The binder covers a surface made mostly of beta strands, where small and hydrophobic side chains lie among lysines and an arginine. This surface belongs to a lipoprotein SmpA/OmlA domain-containing protein from Rhodocyclales, and the binder is a nanobody.

Target sequence: MIVVAMFALTACASHGTRFDMADVEAMQPGVTTYDEAVQKLGKPKAQNFAADGSKTVTWIYATALGARGTKIAFDKDGKMVRIMSKVE

Starting nanobody: QVQLQESGGGLVQAGGSLRLSCAASGSIGSILSMGWYRQAPGKEREFVATILSGGDTDYADSVKGRFTISRDNAKNTVYLQMNSLKPEDTAVYYCAVDVYYRDRLIIIQDYWGQGTQVTVSS

Predicted starting complex, target first:
């Protein structure tokens, strides 16, 4: 009974699409594409584009218990450049 | 709501060294990363170096082996040690931080300093 009530409370307080931080850590600079990142992490929270066609892309999954997130840079050809930030 | 203050820029001869500092203050959430970017006249701003809260670092290829990023968590301060400076390193250097805010929009917000000039003469 108590376990069911705890699950019901946590199921109502989420933001973003769940993803594993291990999938972020597995990405390879110059190899992983933006499209592959979306397949693994889901829909991004935000994007910022630079004049040269590069971008930074933010994913966040947050619940009442905590958050995980990342901001990743992609070059003009859609190839991953670096992980700019992680939250866990 | 976060203020960044860079210092340590100046004029130096090629082969010399400089150390840049950037102190973060204000309503600081969780700082996820601190880093340095630069912009030379007539060029786009480019990445130089970053350090993540977990300690992982990354550098632009053009500065690897010459520049070292570090941070002092107690002071919310990031440093860039620049050795073996070249005229091509001449630029305005900007400090940037990414901050996580849970209590508002659940966002990662970037903040930027005003920049410090580094000039490397031949």
């Amino acid at each position: 009974m108590i376990v069911v009530a705890m699950f019901a409370l946590t199921a109502c307080a989420s933001h973003g699409t769940r993803f594993d931080m291990a999938d972020v850590e597995a990405m390879q600079p110059g190899v992983t594409t933006y499209d592959e990142a979306v397949q693994k992490l889901g829909k991004p929270k935000a994007q910022n584009f630079a004049a040269d066609g590069s971008k930074t892309v933010t994913w966040i999954y947050a619940t009442a218990l905590g958050a995980r997130g990342t901001k990743i840079a992609f070059d003009k050809d859609g190839k991953m450049v670096r992980i700019m930030s992680k939250v866990e | 709501q976060v203020q960044l203050q860079e210092s340590g820029g100046g004029l130096v001869q090629a082969g010399g060294s400089l150390r840049l500092s950037c102190a973060a203050s204000g309503s600081i959430g969780s700082i996820l990363s601190m880093g340095w970017y630069r912009q030379a006249p007539g060029k786009e701003r480019e990445f130089v170096a970053t350090i993540l809260s977990g300690g992982d670092t990354d550098y632009a290829d053009s500065v690897k082996g010459r520049f070292t990023i570090s941070r002092d968590n107690a002071k919310n301060t990031v440093y860039l040690q620049m050795n073996s400076l070249k005229p091509e390193d001449t630029a305005v250097y900007y400090c940037a931080v990414d901050v996580y805010y849970r209590d508002r929009l659940i966002i990662i917000q970037d903040y930027w300093g005003q920049g410090t000039q580094v000039t490397v003469s031949s």

All structures and binding outcomes here are computational predictions, not measured results. Numbering runs sequentially along each chain, not by an antibody scheme, and every substitution is in the binder.

## Positions 33 and 106

What do p.Ser33Tyr and p.Ile106Leu do, given that Ser33 in CDR1 hydrogen-bonds to the target's Ser85 and Met84 backbone, and Ile106 in CDR3 rests on target His15?

The variant is far less likely to bind than the start, by the model, and is dropped. It has no reliable placement on the target. Tyrosine may be too bulky here, but the two effects cannot be separated.

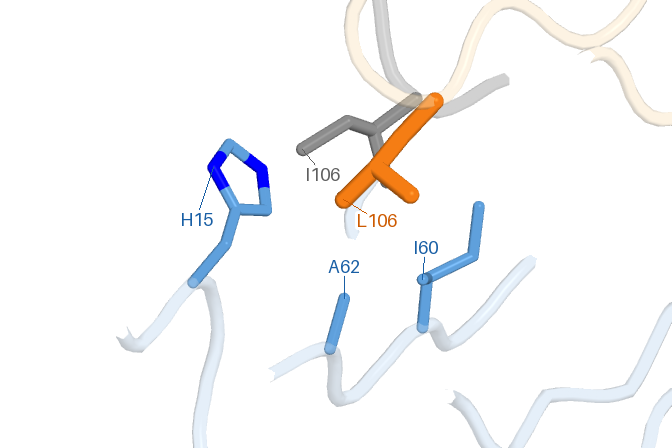
The p.Ile106Leu substitution is overlaid on the earlier pose, with the old side chain gray, the new one orange, and target His15, Ile60 and Ala62 blue. In every panel, a dashed line is a polar contact in that particular model; some don't hold up in repeat predictions, and the text doesn't count them.

## Positions 33 and 110

How does p.Ser33Ala, which removes that hydrogen-bonding hydroxyl, fare with p.Asp110Glu, which lengthens a CDR3 residue grazing target Lys71?

The pair is computed to be strongly unfavorable, so the start stands. No dependable complex emerges to show which change is responsible.

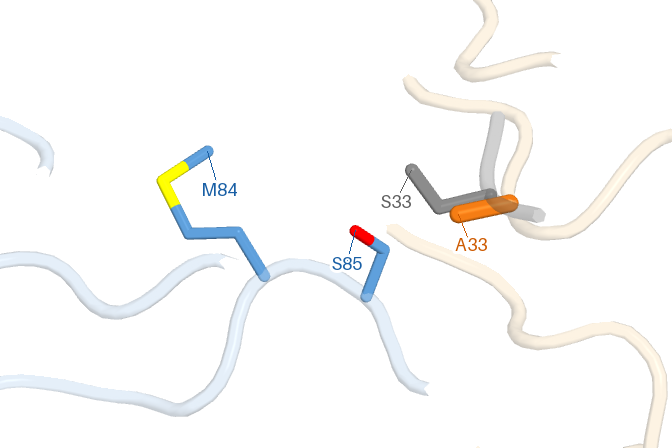
The p.Ser33Ala site is shown with target Met84 and Ser85.

## Position 53

Ser53 in CDR2 only brushes target Lys86, so what does p.Ser53Asp change?

The model finds binding about equally likely, and serine stays. Aspartate also just brushes the lysine: a nearby opposite charge does not guarantee a salt bridge.

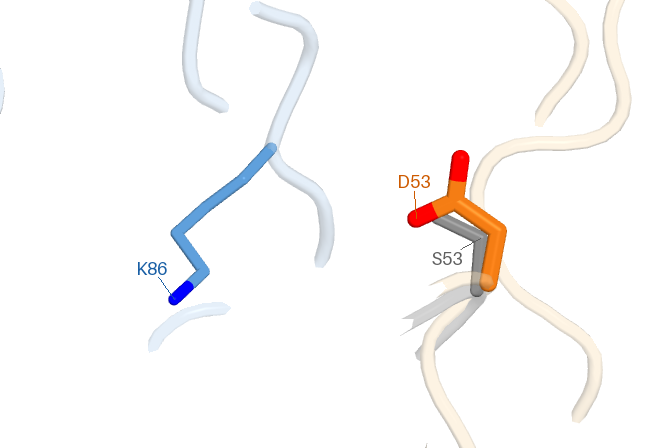
Target Lys86 appears beside p.Ser53Asp.

## Positions 33 and 100

What if p.Ser33Ala, giving up the bonds to target Met84 and Ser85, comes with p.Tyr100Phe, at a CDR3 ring lying on target Ala67 and Val87?

This variant is more likely to bind, by the model, and becomes the best design so far. Ala33 sits against target Ser85, and Phe100 keeps both of the ring's partners. Binder Ile106 and Ile108 gain contacts with target Ile60 and Thr70 respectively, while binder Leu105 loses a backbone hydrogen bond to target Lys45.

Shedding two hydroxyls may allow snugger packing, though neither substitution earns the credit alone. Since alanine is acceptable here, suspicion for the earlier loss shifts toward p.Asp110Glu.

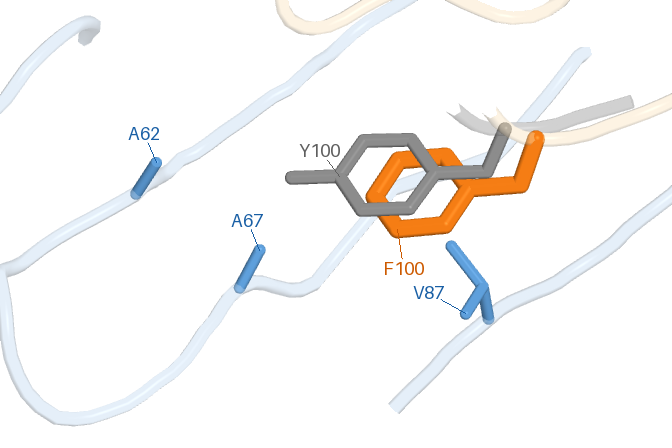
Target Ala62, Ala67 and Val87 are drawn around p.Tyr100Phe.

## Position 52

Leu52 in CDR2 lightly touches target Ile83, Met84 and Lys86. What follows from p.Leu52Tyr?

Binding becomes much less likely, by the model, and leucine is retained. The variant finds no convincing position, perhaps because the longer, rigid side chain does not fit against this strand.

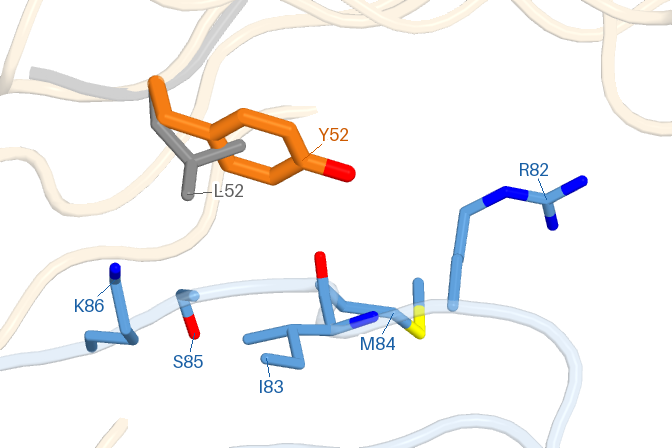
Overlaid on the earlier pose, p.Leu52Tyr is shown with target Arg82 through Lys86.

## Position 107

Does p.Ile107Leu matter, when this CDR3 isoleucine only skims target Lys45 and Ile60?

It is computed to be unfavorable and is not kept. Leucine skims only Ile60, and binder Leu105 regains its backbone bond to target Lys45. These contacts do not clearly explain the decline.

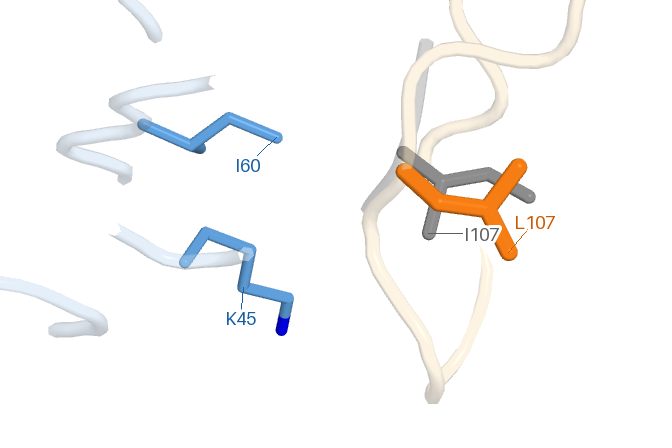
The p.Ile107Leu site appears with target Lys45 and Ile60.

## Positions 107 and 108

What about p.Ile107Tyr at that same peripheral site, together with p.Ile108Met, where isoleucine lies against target Thr58, Thr70 and Lys71?

By the model, this variant is far less likely to bind, so both isoleucines remain. Tyr107 hardly reaches target Ile60, while Met108 meets target Thr58, Gly69 and Thr70 but no longer Lys71. Losing two beta-branched residues may loosen this stretch of CDR3.

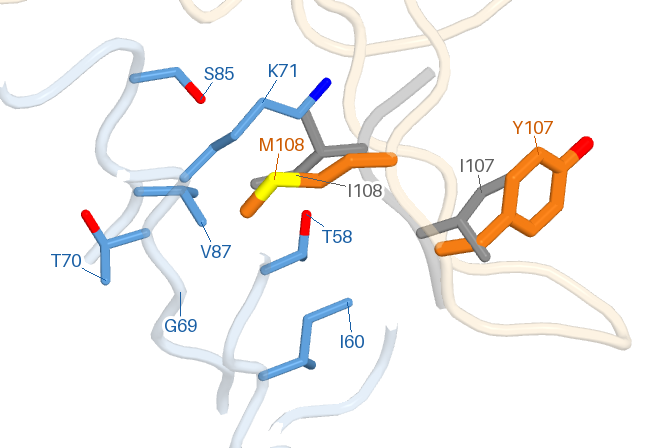
Both p.Ile107Tyr and p.Ile108Met are shown, with target residues including Thr58, Ile60, Gly69, Thr70 and Lys71.

## Positions 32 and 98

Leu32 in CDR1 covers target Ser85, Lys86 and Val87, while Asp98 in CDR3 forms a salt bridge with target Lys71 and a hydrogen bond with Ser85. How do p.Leu32His and p.Asp98Ser fare?

Together they are computed to be highly unfavorable and are discarded. The binding arrangement becomes uncertain, plausibly because a hydrophobic contact and a charge pair are disturbed at once.

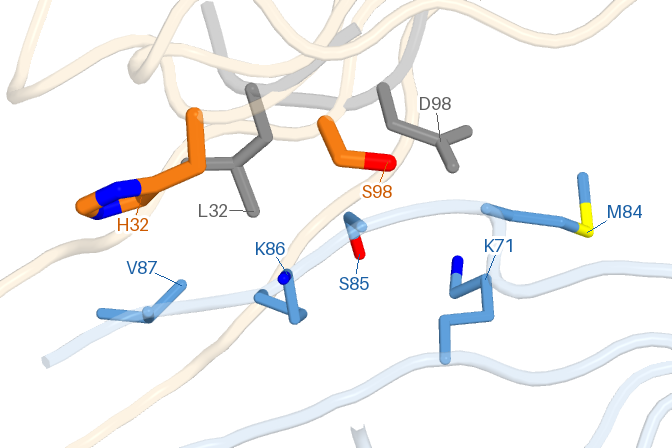
Target Lys71 and Met84 through Val87 accompany p.Leu32His and p.Asp98Ser.

## Position 105

What does p.Leu105Asp do at a CDR3 position that currently has no stable contact with the target?

The substitution is computed to be favorable, giving a new best design so far. Asp105 forms a salt bridge with target Lys45, and binder Arg102 gains a hydrogen bond to the backbone of target Gly66. The likely benefit is that an idle hydrophobic side chain becomes a charge partner.

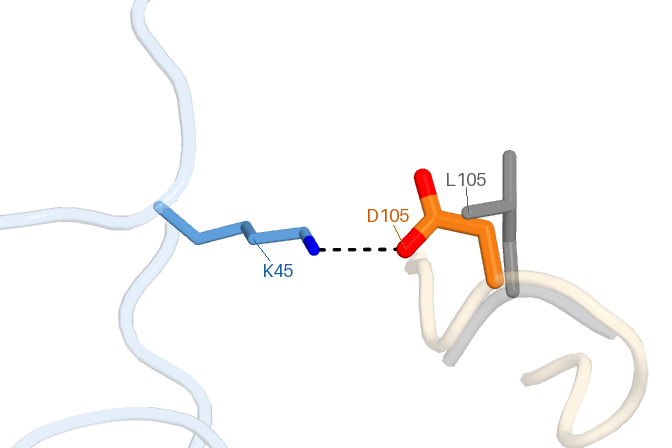
Target Lys45 is drawn with p.Leu105Asp.

## Positions 98 and 106

Asp98 engages target Lys71 and Ser85, and Ile106 now leans on target Ile60 and Ala62. What comes of p.Asp98Tyr with p.Ile106Trp?

The resulting nanobody is much less likely to bind, by the model, and is set aside. It cannot be placed with confidence. Lost charge pairing, crowding by two large rings, or both could be responsible.

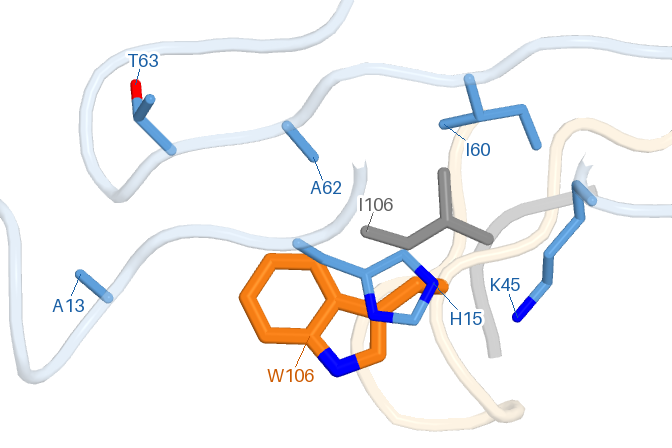
The p.Ile106Trp site is shown among target residues including His15, Ile60 and Ala62.

## Position 110

Asp110 is only marginally in contact with target Lys71, so how does p.Asp110Ser compare?

It is computed to be unfavorable, and aspartate stays. Serine does form a hydrogen bond with Lys71, so the contacts alone do not account for the result. Aspartate may offer longer-range attraction or support the loop's shape.

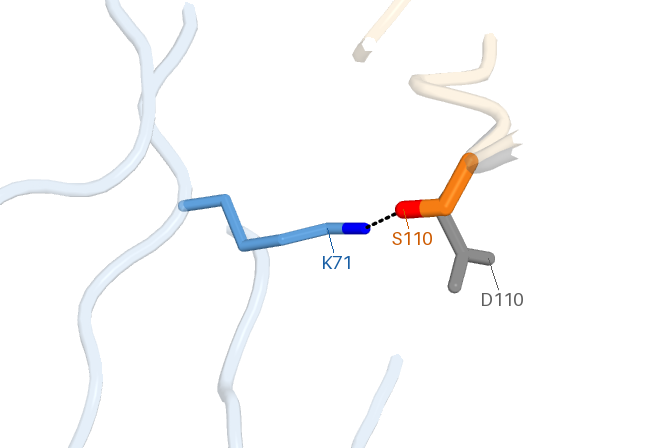
Target Lys71 appears with p.Asp110Ser.

## Position 32

What happens when p.Leu32Val shortens the side chain spanning target Ser85, Lys86 and Val87?

The change is computed to be roughly neutral and is not adopted. Val32 holds only Val87, which binder Ile108 now also contacts, possibly compensating for the shorter reach.

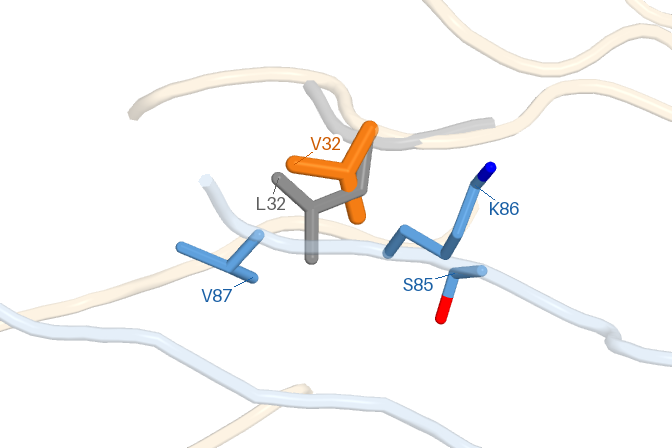
The p.Leu32Val site is drawn with target Ser85, Lys86 and Val87.

## Positions 100 and 108

Phe100 rests on target Ala67 and Val87, and Ile108 on target Thr58 and Thr70. What if p.Phe100Leu and p.Ile108Phe move the aromatic ring between these sites?

The model makes binding far less likely, and neither is kept. No trustworthy arrangement is found. Both sites remain hydrophobic, which suggests that shape matters at one or both.

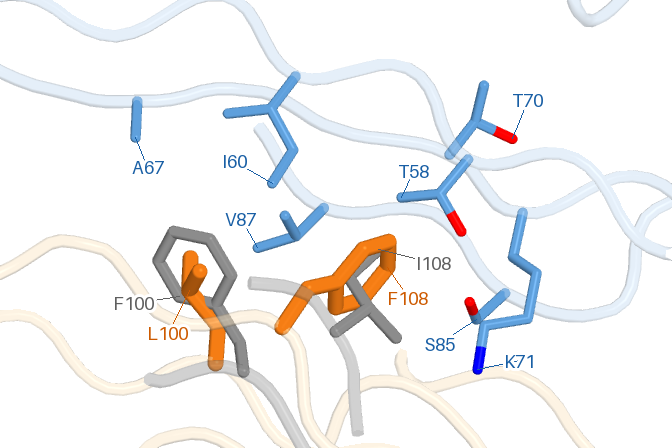
Both p.Phe100Leu and p.Ile108Phe appear with target residues including Thr58, Ala67, Thr70 and Val87.

## Positions 30 and 103

Neither Ser30 in CDR1 nor Asp103 in CDR3 makes lasting contact with the target. What do p.Ser30Arg and p.Asp103Gly do?

This variant is more likely to bind, by the model, and takes over as the best design so far. Arg30 lies against target Val87 and hydrogen-bonds to the backbone of target Glu88, while Gly103 has no steady partner. Arginine's reach plausibly extends the interface, but glycine could also help by letting CDR3 turn more easily.

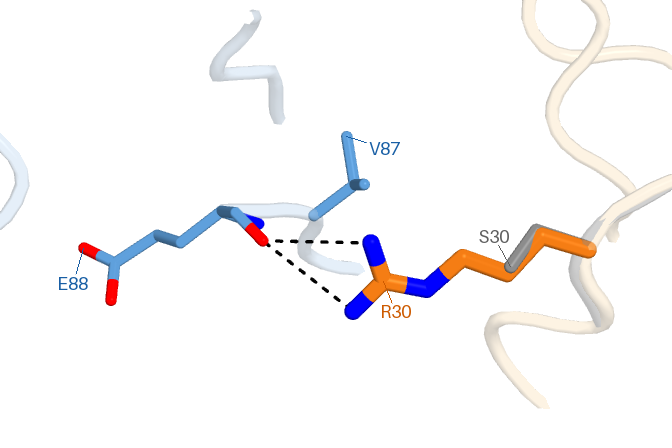
Target Val87 and Glu88 are shown with p.Ser30Arg.

## Positions 28 and 107

How do p.Ile28Leu and p.Ile107Val fare, when Ile28 in CDR1 has no regular target partner and Ile107 just grazes target Ile60?

Binding is about as likely as before, by the model, and neither is carried forward. Leu28 stays unengaged and Val107 still grazes Ile60, perhaps tolerated because it keeps the beta branch. Binder Glu44 no longer sits near the like-charged target Asp52, without evident net benefit.

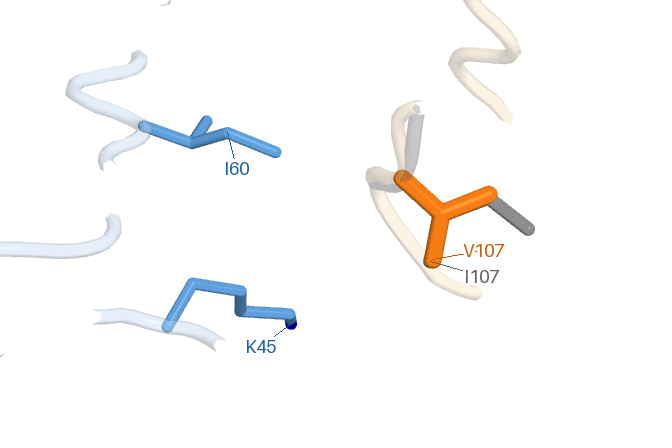
The p.Ile107Val site appears with target Lys45 and Ile60.

## Position 98

What does p.Asp98Tyr do alone, replacing the carboxylate that bonds to target Lys71 and Ser85?

It is computed to be strongly unfavorable, so aspartate remains. Tyrosine lies against target Lys71 and Met84 but makes neither polar bond, and binder Leu32 loses contact with target Lys86. Packing apparently cannot replace those bonds, and this substitution could suffice to explain the earlier loss alongside p.Ile106Trp.

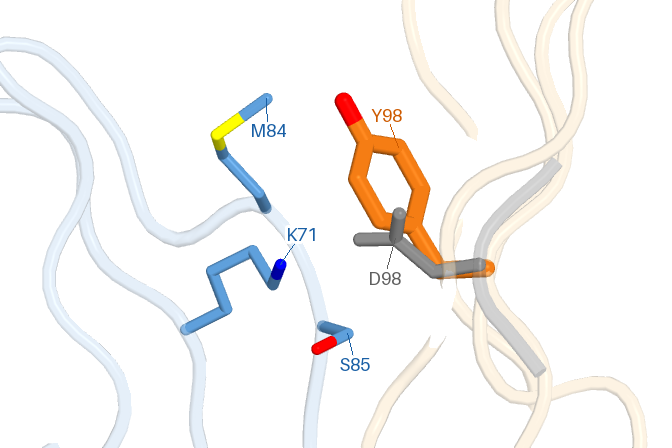
Target Lys71, Met84 and Ser85 are drawn around p.Asp98Tyr.

## Positions 100 and 110

With Phe100 on target Ala67 and Val87, and Asp110 at the fringe of target Lys71, what results from p.Phe100Tyr plus p.Asp110Ser?

The variant is far less likely to bind, by the model, and is rejected. Tyr100 retains only Val87, and Ser110 again hydrogen-bonds to Lys71. The serine alone costs less in an earlier design, hinting that the ring's hydroxyl adds a penalty.

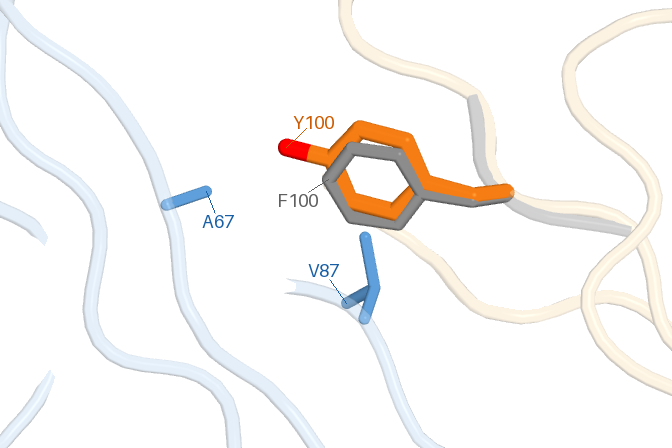
The p.Phe100Tyr site is shown with target Ala67 and Val87.

## The resulting design

The overall best carries p.Ser30Arg, p.Ser33Ala, p.Tyr100Phe, p.Asp103Gly and p.Leu105Asp. By the model, it is far more likely to bind than the start, and its interface is confidently predicted.

Final sequence: QVQLQESGGGLVQAGGSLRLSCAASGSIGRILAMGWYRQAPGKEREFVATILSGGDTDYADSVKGRFTISRDNAKNTVYLQMNSLKPEDTAVYYCAVDVFYRGRDIIIQDYWGQGTQVTVSS

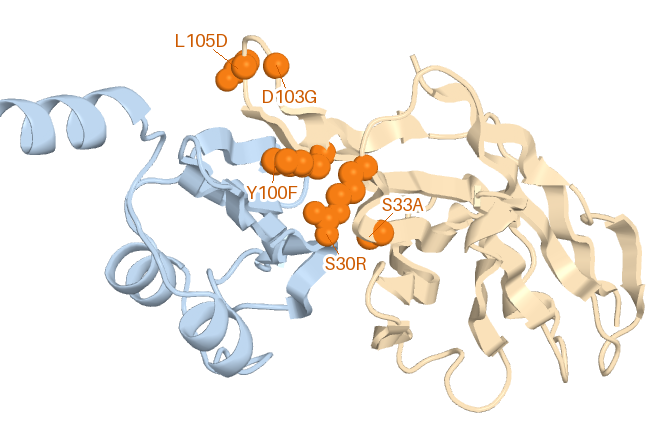
The whole complex shows the target in pale blue and the binder in pale orange, with side chains that differ from the start as orange spheres.

## What does this target want from a binder?

The predictions favor acidic side chains that reach the target's basic ones: binder Asp98 to Lys71, Asp105 to Lys45, and the untested Asp58 to Arg82. They also prefer aspartate at binder position 110, despite its marginal contact.

Around these, they favor hydrophobic packing, with binder Leu32 (or valine) and Phe100 on target Val87, binder Ile106 on target His15 and Ile60, and binder Ile108 on target Thr58 and Thr70. Binder Arg30 and Arg102 add hydrogen bonds to the target's backbone. The binder's small Ala33 is supported only together with Phe100, and Arg30 only together with Gly103.

In the binder, the predictions argue against tyrosine at 52 or 98, leucine at 107 and serine at 110. New aromatic rings at 33, 106, 107 or 108 also look risky, although each appears only alongside another substitution.